# Editing a minibinder against a Gordonia DUF222 protein

Our target is a DUF222 domain-containing protein from Gordonia.

Target sequence: MTDTTEHDLPGTRQAFRDAIHSLIGRTRTLIERDNGATEPAWGDPLYTQLREYIAGAQGTGNGSHARSMPPVVLDAVDLCDQIDRTVRDWVSPINVTGTVGRLAWLEETQFRPQDVPVLKARTADLTWWAARARELLDPPRRWTLPNPCPACGTAKVYRPDSAGETVRQPALQIGRHGCECQHCRTFWPPERFGILAGAIGATPIASGE

Starting binder: QLPTESDRLWIEQGNFALRQWQKAIDFYERKMAANGGKLSPDDREDYESYRFQYPDLKAELRKIPGFKDQ

This is the structural model for those sequences.
Amino acid sequence: MTDTTEHDLPGTRQAFRDAIHSLIGRTRTLIERDNGATEPAWGDPLYTQLREYIAGAQGTGNGSHARSMPPVVLDAVDLCDQIDRTVRDWVSPINVTGTVGRLAWLEETQFRPQDVPVLKARTADLTWWAARARELLDPPRRWTLPNPCPACGTAKVYRPDSAGETVRQPALQIGRHGCECQHCRTFWPPERFGILAGAIGATPIASGE
Amino acid sequence: QLPTESDRLWIEQGNFALRQWQKAIDFYERKMAANGGKLSPDDREDYESYRFQYPDLKAELRKIPGFKDQ
């Protein structure tokens, strides 16, 4: 801890407001039109998306069994509960209810230099919550390959998509650390992609299966 | 925006995937050429699906900082 808190307040306050906005502000994306031009499009706040994801996933089972809530949905419920409990502890004014209301109130609140450590701690929480929510709503990127796995021959596996629906997916998928067969778990790091390419390069992707 | 090392590696992996999809498309095009321009219904469904998906994979690559169009 340092005695520089007065010098940090303006930047810390702005970072805090930005972090709140990342959860409760409308999201902005750029949409590419048919003519190649880009323009902004506005979507629901991240926190709203998280709540809607949970609600939609709970309805996907339609009288379902124990597997109607995949682990990723349970993680989203836990995150939402953590946000709600923590934000309630931050703000307890009589006339403010709900997580969105509390965060909106904090976004407009004036702070003093002695508040800098608390603002930094809260900003870290908000930033982590936003990052985790984005990950839950849009899972880590993967490339897919159309080929059957050269180790086990499996071309397709059945996995839940981001909406919880079971879909057929290519077995060979590339994550950040390399390619892995989703059936047999054989793994090729990127430096072995030449070997992988040789093993799959002359093989037809599907024999109708 | 400046590409990170992670972005560059991700582009390499994406280009690898794109090449394998292109090879799969080429396979069906050669099979059609050898069979009077025809494919079985199952082969045609796969071929059309891969032809349809290929531009989407390219578009995903274009979103990554540092990707250069050919």
């Amino acid at each position: 801890m340092t005695d520089t808190t007065e010098h940090d307040l303006p930047g810390t306050r702005q970072a805090f407001r930005d972090a709140i906005h990342s959860l409760i502000g409308r999201t902005r994306t750029l949409i590419e039109r048919d003519n190649g031009a880009t323009e902004p499009a506005w979507g629901d706040p991240l926190y709203t998306q998280l709540r809607e994801y949970i609600a939609g996933a709970q309805g996907t089972g339609n009288g379902s069994h124990a597997r109607s809530m995949p682990p990723v949905v349970l993680d989203a419920v836990d995150l939402c509960d953590q946000i709600d409990r923590t934000v309630r502890d931050w703000v307890s004014p009589i006339n403010v209810t709900g997580t969105v209301g509390r965060l909106a109130w904090l976004e407009e609140t004036q702070f003093r230099p002695q508040d800098v450590p608390v603002l930094k701690a809260r900003t870290a929480d908000l930033t982590w919550w936003a990052a985790r929510a984005r990950e839950l709503l849009d899972p880590p990127r993967r490339w897919t390959l159309p080929n059957p796995c050269p180790a086990c021959g499996t071309a397709k596996v059945y996995r839940p998509d981001s909406a919880g629906e079971t879909v057929r997916q290519p077995a060979l998928q590339i994550g950040r650390h390399g390619c892995e067969c989703q059936h047999c778990r054989t793994f090729w790091p990127p430096e072995r992609f030449g070997i992988l390419a040789g093993a799959i390069g002359a093989t037809p992707i599907a024999s109708g299966e | 925006q400046l590409p990170t090392e992670s972005d560059r590696l991700w582009i390499e992996q994406g280009n690898f995937a794109l090449r394998q999809w292109q090879k799969a498309i080429d396979f069906y095009e050669r099979k059609m050429a050898a069979n009077g321009g025809k494919l079985s219904p199952d082969d045609r469904e796969d071929y059309e699906s891969y032809r349809f998906q290929y531009p989407d994979l390219k578009a995903e690559l274009r979103k990554i900082p540092g990707f250069k169009d050919q």

Plausible as they may look, the structures and binding effects here are all computed, not measured.

## S6A/I64T

We begin with S6A/I64T, and this candidate is predicted to bind more tightly. On the binder's first helix, S6 hydrogen-bonds to target R176, which alanine only grazes. In a binder loop, I64 rests against target W143, while the smaller, polar threonine finds no lasting partner.

Both edits give up contacts, so the gain has no obvious local explanation, although binder F16 and Q20 adjust their packing. We carry both edits forward.

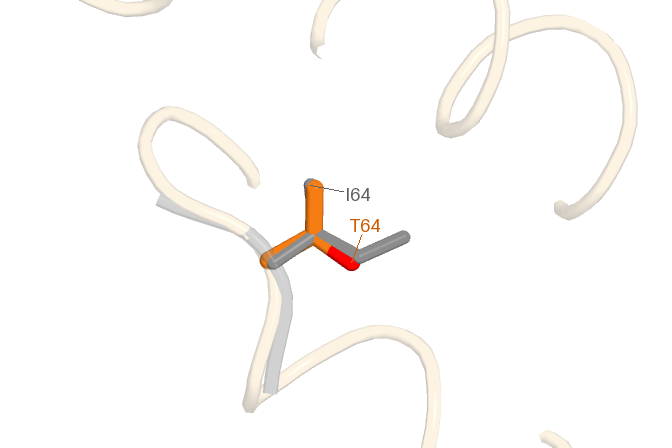
Here is I64T, with the old binder laid onto the new pose and no target residue near enough to draw; close-ups show old side chains in gray, new ones in orange and target residues in blue. These views use one predicted model apiece and draw its polar contacts as dashes; the text counts only contacts that most of the models share.

## W10T/Q13Y

W10T/Q13Y ranks far lower than the best design so far. Consider what these first-helix residues do beforehand. Binder W10 spreads across target residues 141–143 and 174–176, with a backbone hydrogen bond to W143, and binder Q13 lies against target I174 and F193.

The candidate cannot be placed reliably on the target. Threonine probably cannot cover the surface that tryptophan does, but the bulkier tyrosine may share the blame.

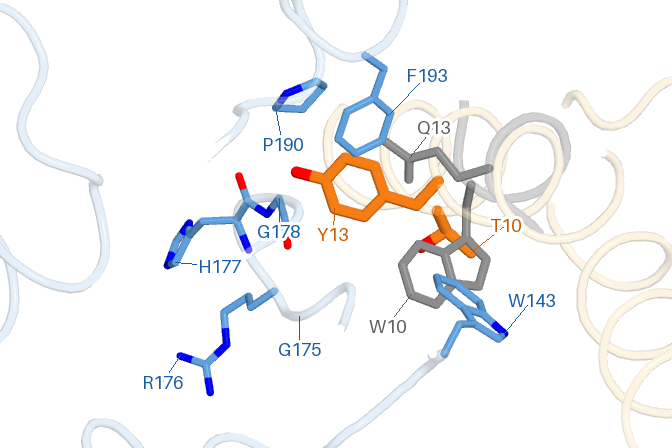
W10T and Q13Y appear with target residues including W143, G175, R176 and F193.

## Q20F/E60W

The calculation disfavors Q20F/E60W. Binder Q20 meets target L145, P146 and N147; as the pose shifts, phenylalanine keeps L145 and reaches A197 and I200 instead. On the binder's second helix, E60 touches target W143 and forms a salt bridge with R141. Tryptophan still touches that arginine but cannot pair with its charge, which may be part of the cost.

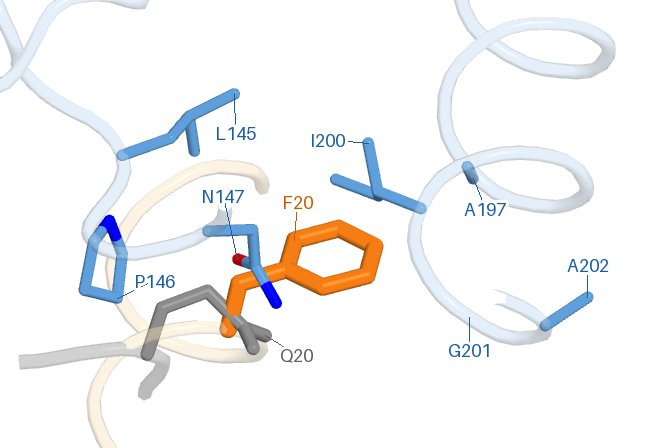
Q20F is shown among target L145, P146, N147, A197 and I200.

## L9F/G14E

With L9F/G14E, the binder is predicted to bind far more weakly. In its first helix, L9 sits against target P190, and G14 just brushes target W143. After the edits, we have no trustworthy pose. Both side chains grow, and one brings a charge near an aromatic ring, so crowding or burial of that charge is a reasonable guess.

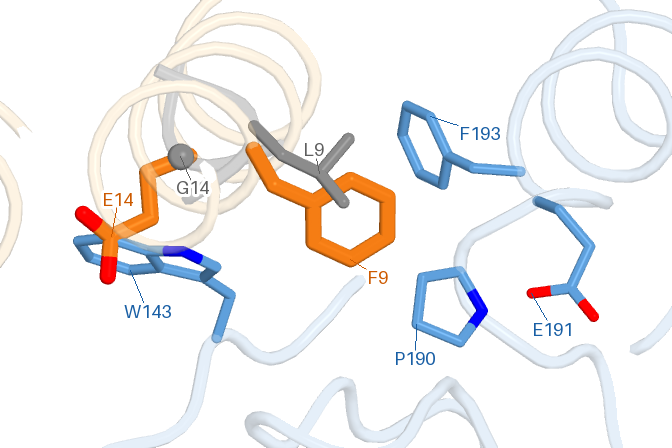
L9F/G14E is laid onto the earlier pose, beside target W143, P190, E191 and F193.

## Q20L/K23L

Q20L/K23L is far inferior by the score. Binder position 20 keeps target L145 but trades P146 and N147 for F193, L196 and A197. Binder position 23, a helical turn away, goes from skimming target I205 to skimming A197. The binder now sits in a different pose, perhaps because two added leucines encourage another fit against this hydrophobic surface.

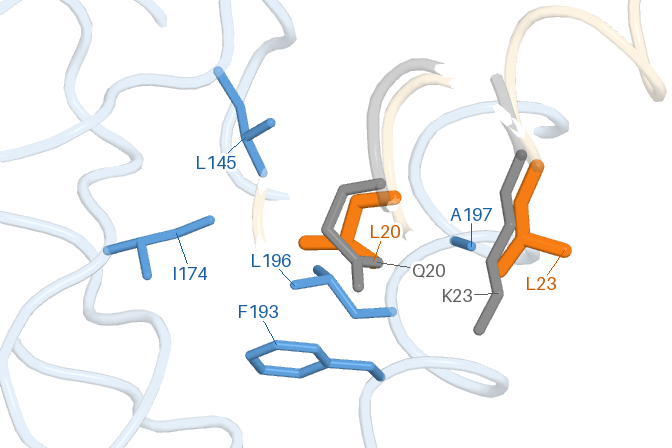
We see Q20L/K23L near target L145, F193, L196 and A197, with the old binder laid onto the new pose.

## D42Y/E60Y

D42Y/E60Y, on the second helix, is predicted to diminish binding. Binder D42 has only a glancing contact with target R168, and its replacement has an equally faint one with target G208. Binder Y60 stays against target W143 but loses the salt bridge to R141, and the pose shifts. Again an aromatic residue replaces E60 in a losing candidate, which suggests that the charge matters, though neither candidate isolates it.

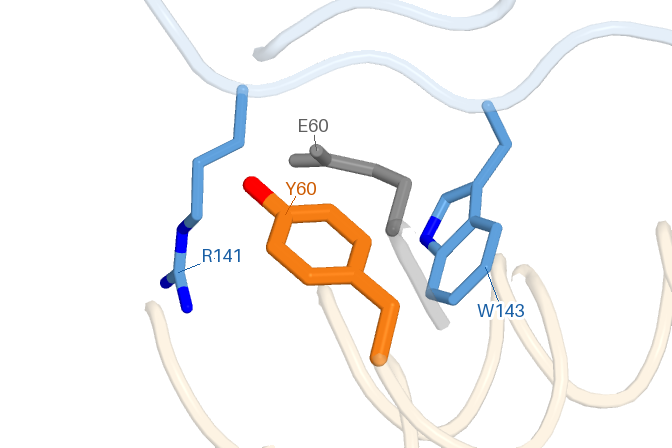
E60Y is drawn with target R141 and W143.

## R8Y

The single edit R8Y ranks higher. Neither arginine nor tyrosine at this first-helix position holds a steady contact with the target. The pose does shift: binder D7 gains a salt bridge to target R141, and binder Q13 hydrogen-bonds to the backbone of target G175, while some packing is lost.

Both new bonds also appear with Q20F/E60W, so they cannot by themselves explain the result. R8Y joins the best design so far.

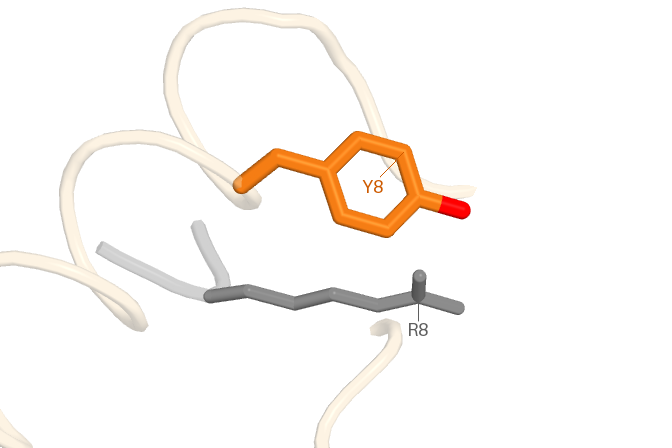
R8Y is shown with no target residue close enough to draw.

## Q20M

Q20M is predicted to bind much more weakly. In the current pose, binder Q20 touches target L145. Methionine keeps that contact and adds target I200, while binder W21 loses touch with target L145.

These small changes hardly explain so large a drop. But this edit stands alone, and with the phenylalanine and leucine candidates it suggests that position 20 suits a polar amide, despite its greasy neighbors.

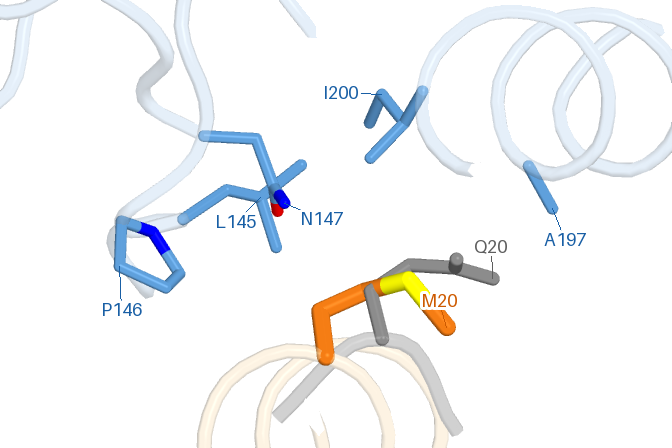
Q20M appears beside target L145, P146, N147, A197 and I200.

## K23Y/Y28P

K23Y/Y28P is strongly disfavored by the calculation. Beforehand, binder Y28 leans on target I205, which binder K23 scarcely reaches. Afterward, no dependable arrangement emerges. Proline lacks the backbone hydrogen that a helix needs for its bonding, so damage to the first helix is plausible, though we cannot separate that from K23Y.

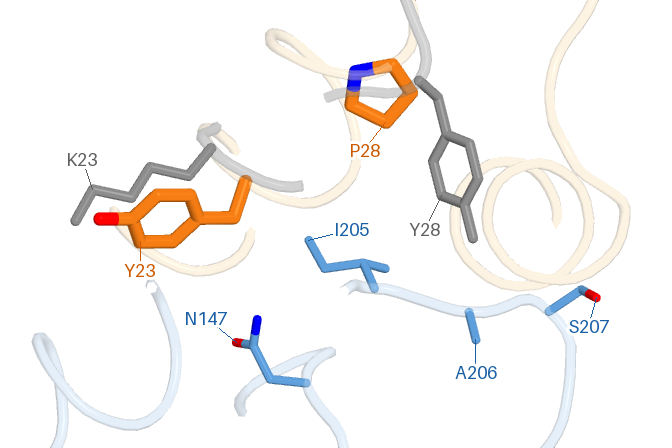
K23Y/Y28P is overlaid on the earlier pose, with target N147, I205, A206 and S207.

## D7N/L57A

D7N/L57A ranks much lower. Neutral asparagine gives up binder D7's salt bridge to target R141. On the second helix, shortening binder L57 to alanine nearly removes its contact with target W143. Binder E60 also loses that ring, and binder W21 loses target L145 and P146. New contacts elsewhere apparently do not compensate, and either edit could be responsible.

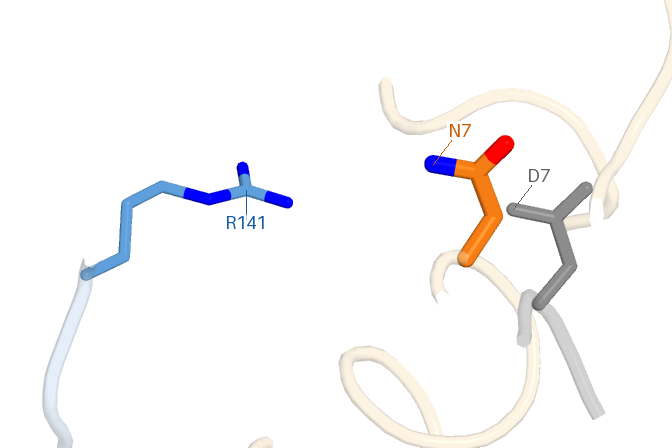
D7N is drawn next to target R141.

## D7L/L9F

D7L/L9F is predicted to diminish binding sharply. In the best design so far, binder D7 pairs with target R141, and binder L9 lies along target R176. The candidate's placement is too uncertain to read new contacts. Leucine cannot form a salt bridge, and phenylalanine may be too bulky here; both ideas fit earlier candidates, but neither is tested alone.

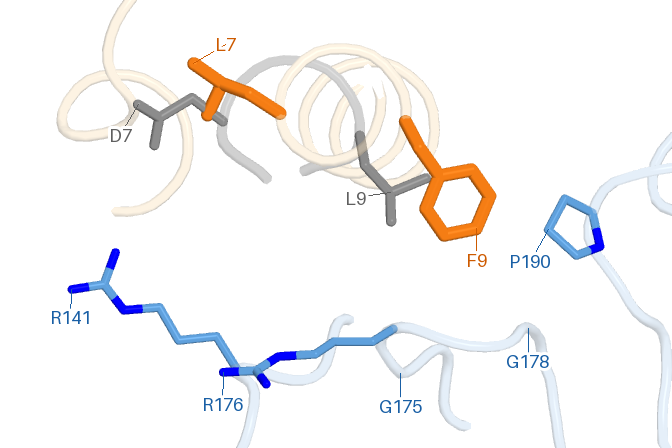
D7L and L9F appear with target R141, G175, R176, G178 and P190.

## Q20D/L61P

Q20D/L61P is far inferior by the score. Before the edits, binder Q20 touches target L145, and binder L61, on the second helix, rests against target W143. Afterward, we cannot tell where the binder sits. Aspartate puts a shorter, charged side chain beside a hydrophobic residue, while proline may distort the helix, and either could account for the drop.

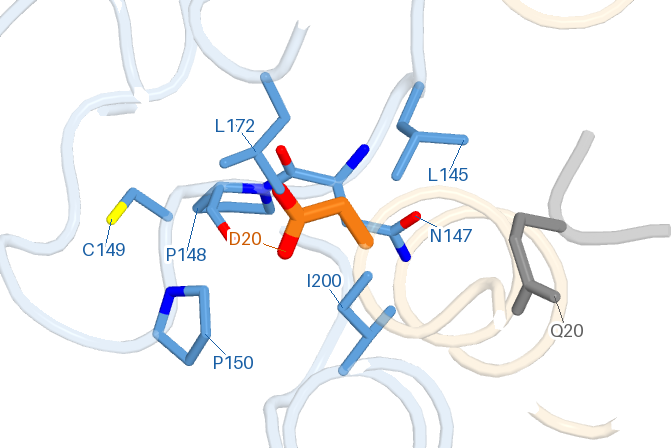
Q20D is laid onto the earlier pose, near target residues including L145, N147, L172 and I200.

## W21M/F27E

W21M/F27E is favored by the calculation. On the first helix, binder W21 covers target T144, L145 and P146 and hydrogen-bonds to the T144 backbone. The slimmer, flexible methionine touches target W143 instead. Binder F27 rests on target I205, whereas glutamate has no stable partner.

As the pose shifts, binder D7 switches its salt bridge from target R141 to R176, and binder L9 meets target P190. Binder W10 gains target G175 while leaving R141 and R142. Removing two large aromatic side chains may let the helices settle differently, though we cannot credit either edit alone. We keep both.

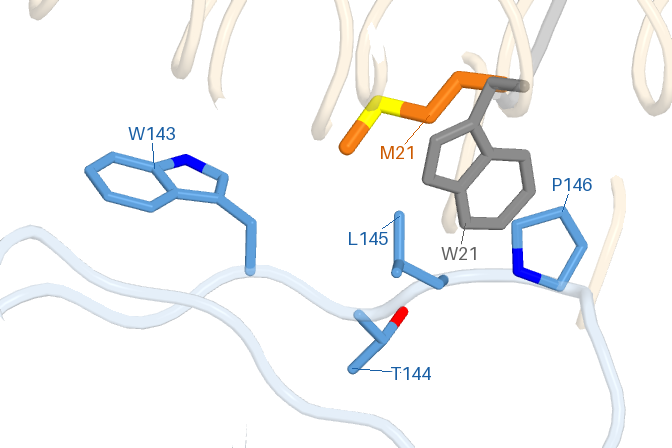
W21M is shown against target W143, T144, L145 and P146.

## A6L/Q53F

With A6L/Q53F, the binder is predicted to bind far more weakly. Binder A6 only grazes target R176, but binder Q53, on the second helix, lies against target W143 and hydrogen-bonds to both the backbone and side chain of T144. The edited binder has no reliable placement. Phenylalanine cannot make those bonds, which is a plausible cost, although the larger leucine may also interfere.

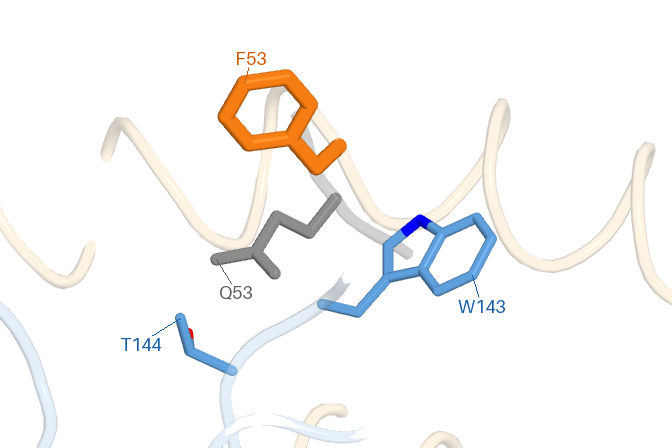
Q53F is overlaid on the earlier pose, beside target W143 and T144.

## E48T/Q53T

E48T/Q53T ranks lower than the best design so far. On the second helix, binder position 48 has no lasting target partner before or after. Binder T53 still touches target W143 but loses the hydrogen bonds to T144, and binder M21 slips off target W143. Threonine is polar but perhaps too short to reach, so both candidates at position 53 point to glutamine's bonds, without isolating them.

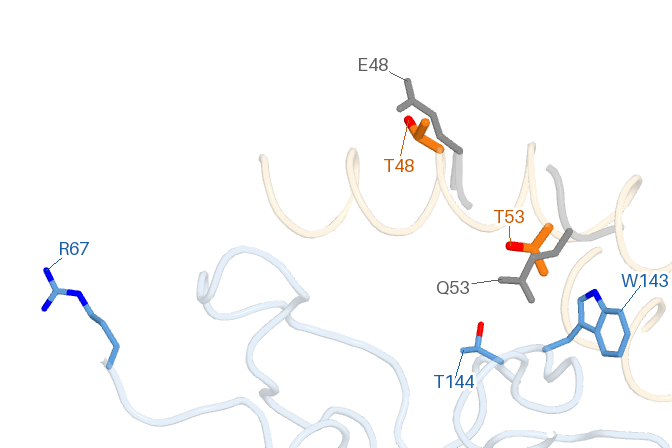
Q53T and E48T are drawn with target R67, W143 and T144.

## S6A/R8Y/W21M/F27E/I64T

Our best design overall carries S6A/R8Y/W21M/F27E/I64T. It ranks far higher than the starting binder, and its interface is predicted with confidence.

Final binder: QLPTEADYLWIEQGNFALRQMQKAIDEYERKMAANGGKLSPDDREDYESYRFQYPDLKAELRKTPGFKDQ

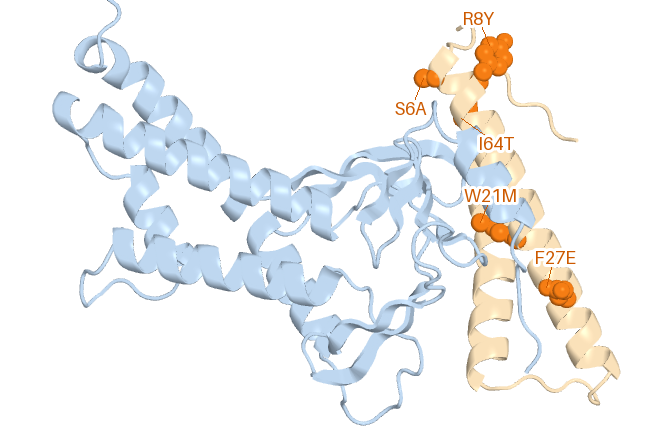
The whole final complex shows the target in pale blue and the binder in pale orange, with side chains that differ from the start as orange spheres.

So what does this target want from a binder? On the first helix, the predictions favor keeping a large aromatic, W10, against target W143, G175 and R176, with a leucine at position 9 beside target P190. Binder Q13 and F16 cover the hydrophobic patch around target F193. Binder M21 and L57 offer nonpolar side chains to target W143, while binder Q20, A24 and Y50 meet target P146.

The predictions also favor a long amide at binder position 53, bonded to target T144, and acids facing the target's positive charges. Binder D7 pairs with target R176, and binder D56 and E60 with target R141. Binder D42, E45 and D46 gather at target R168, with D46 also reaching target K156.

Most edits come in pairs, so these preferences remain inferences. With that caution, the predictions favor keeping glutamine at binder positions 20 and 53, and avoiding prolines in the helices, extra bulk at 9 and 14, small side chains at 10 and 57, and loss of the acids at 7 and 60.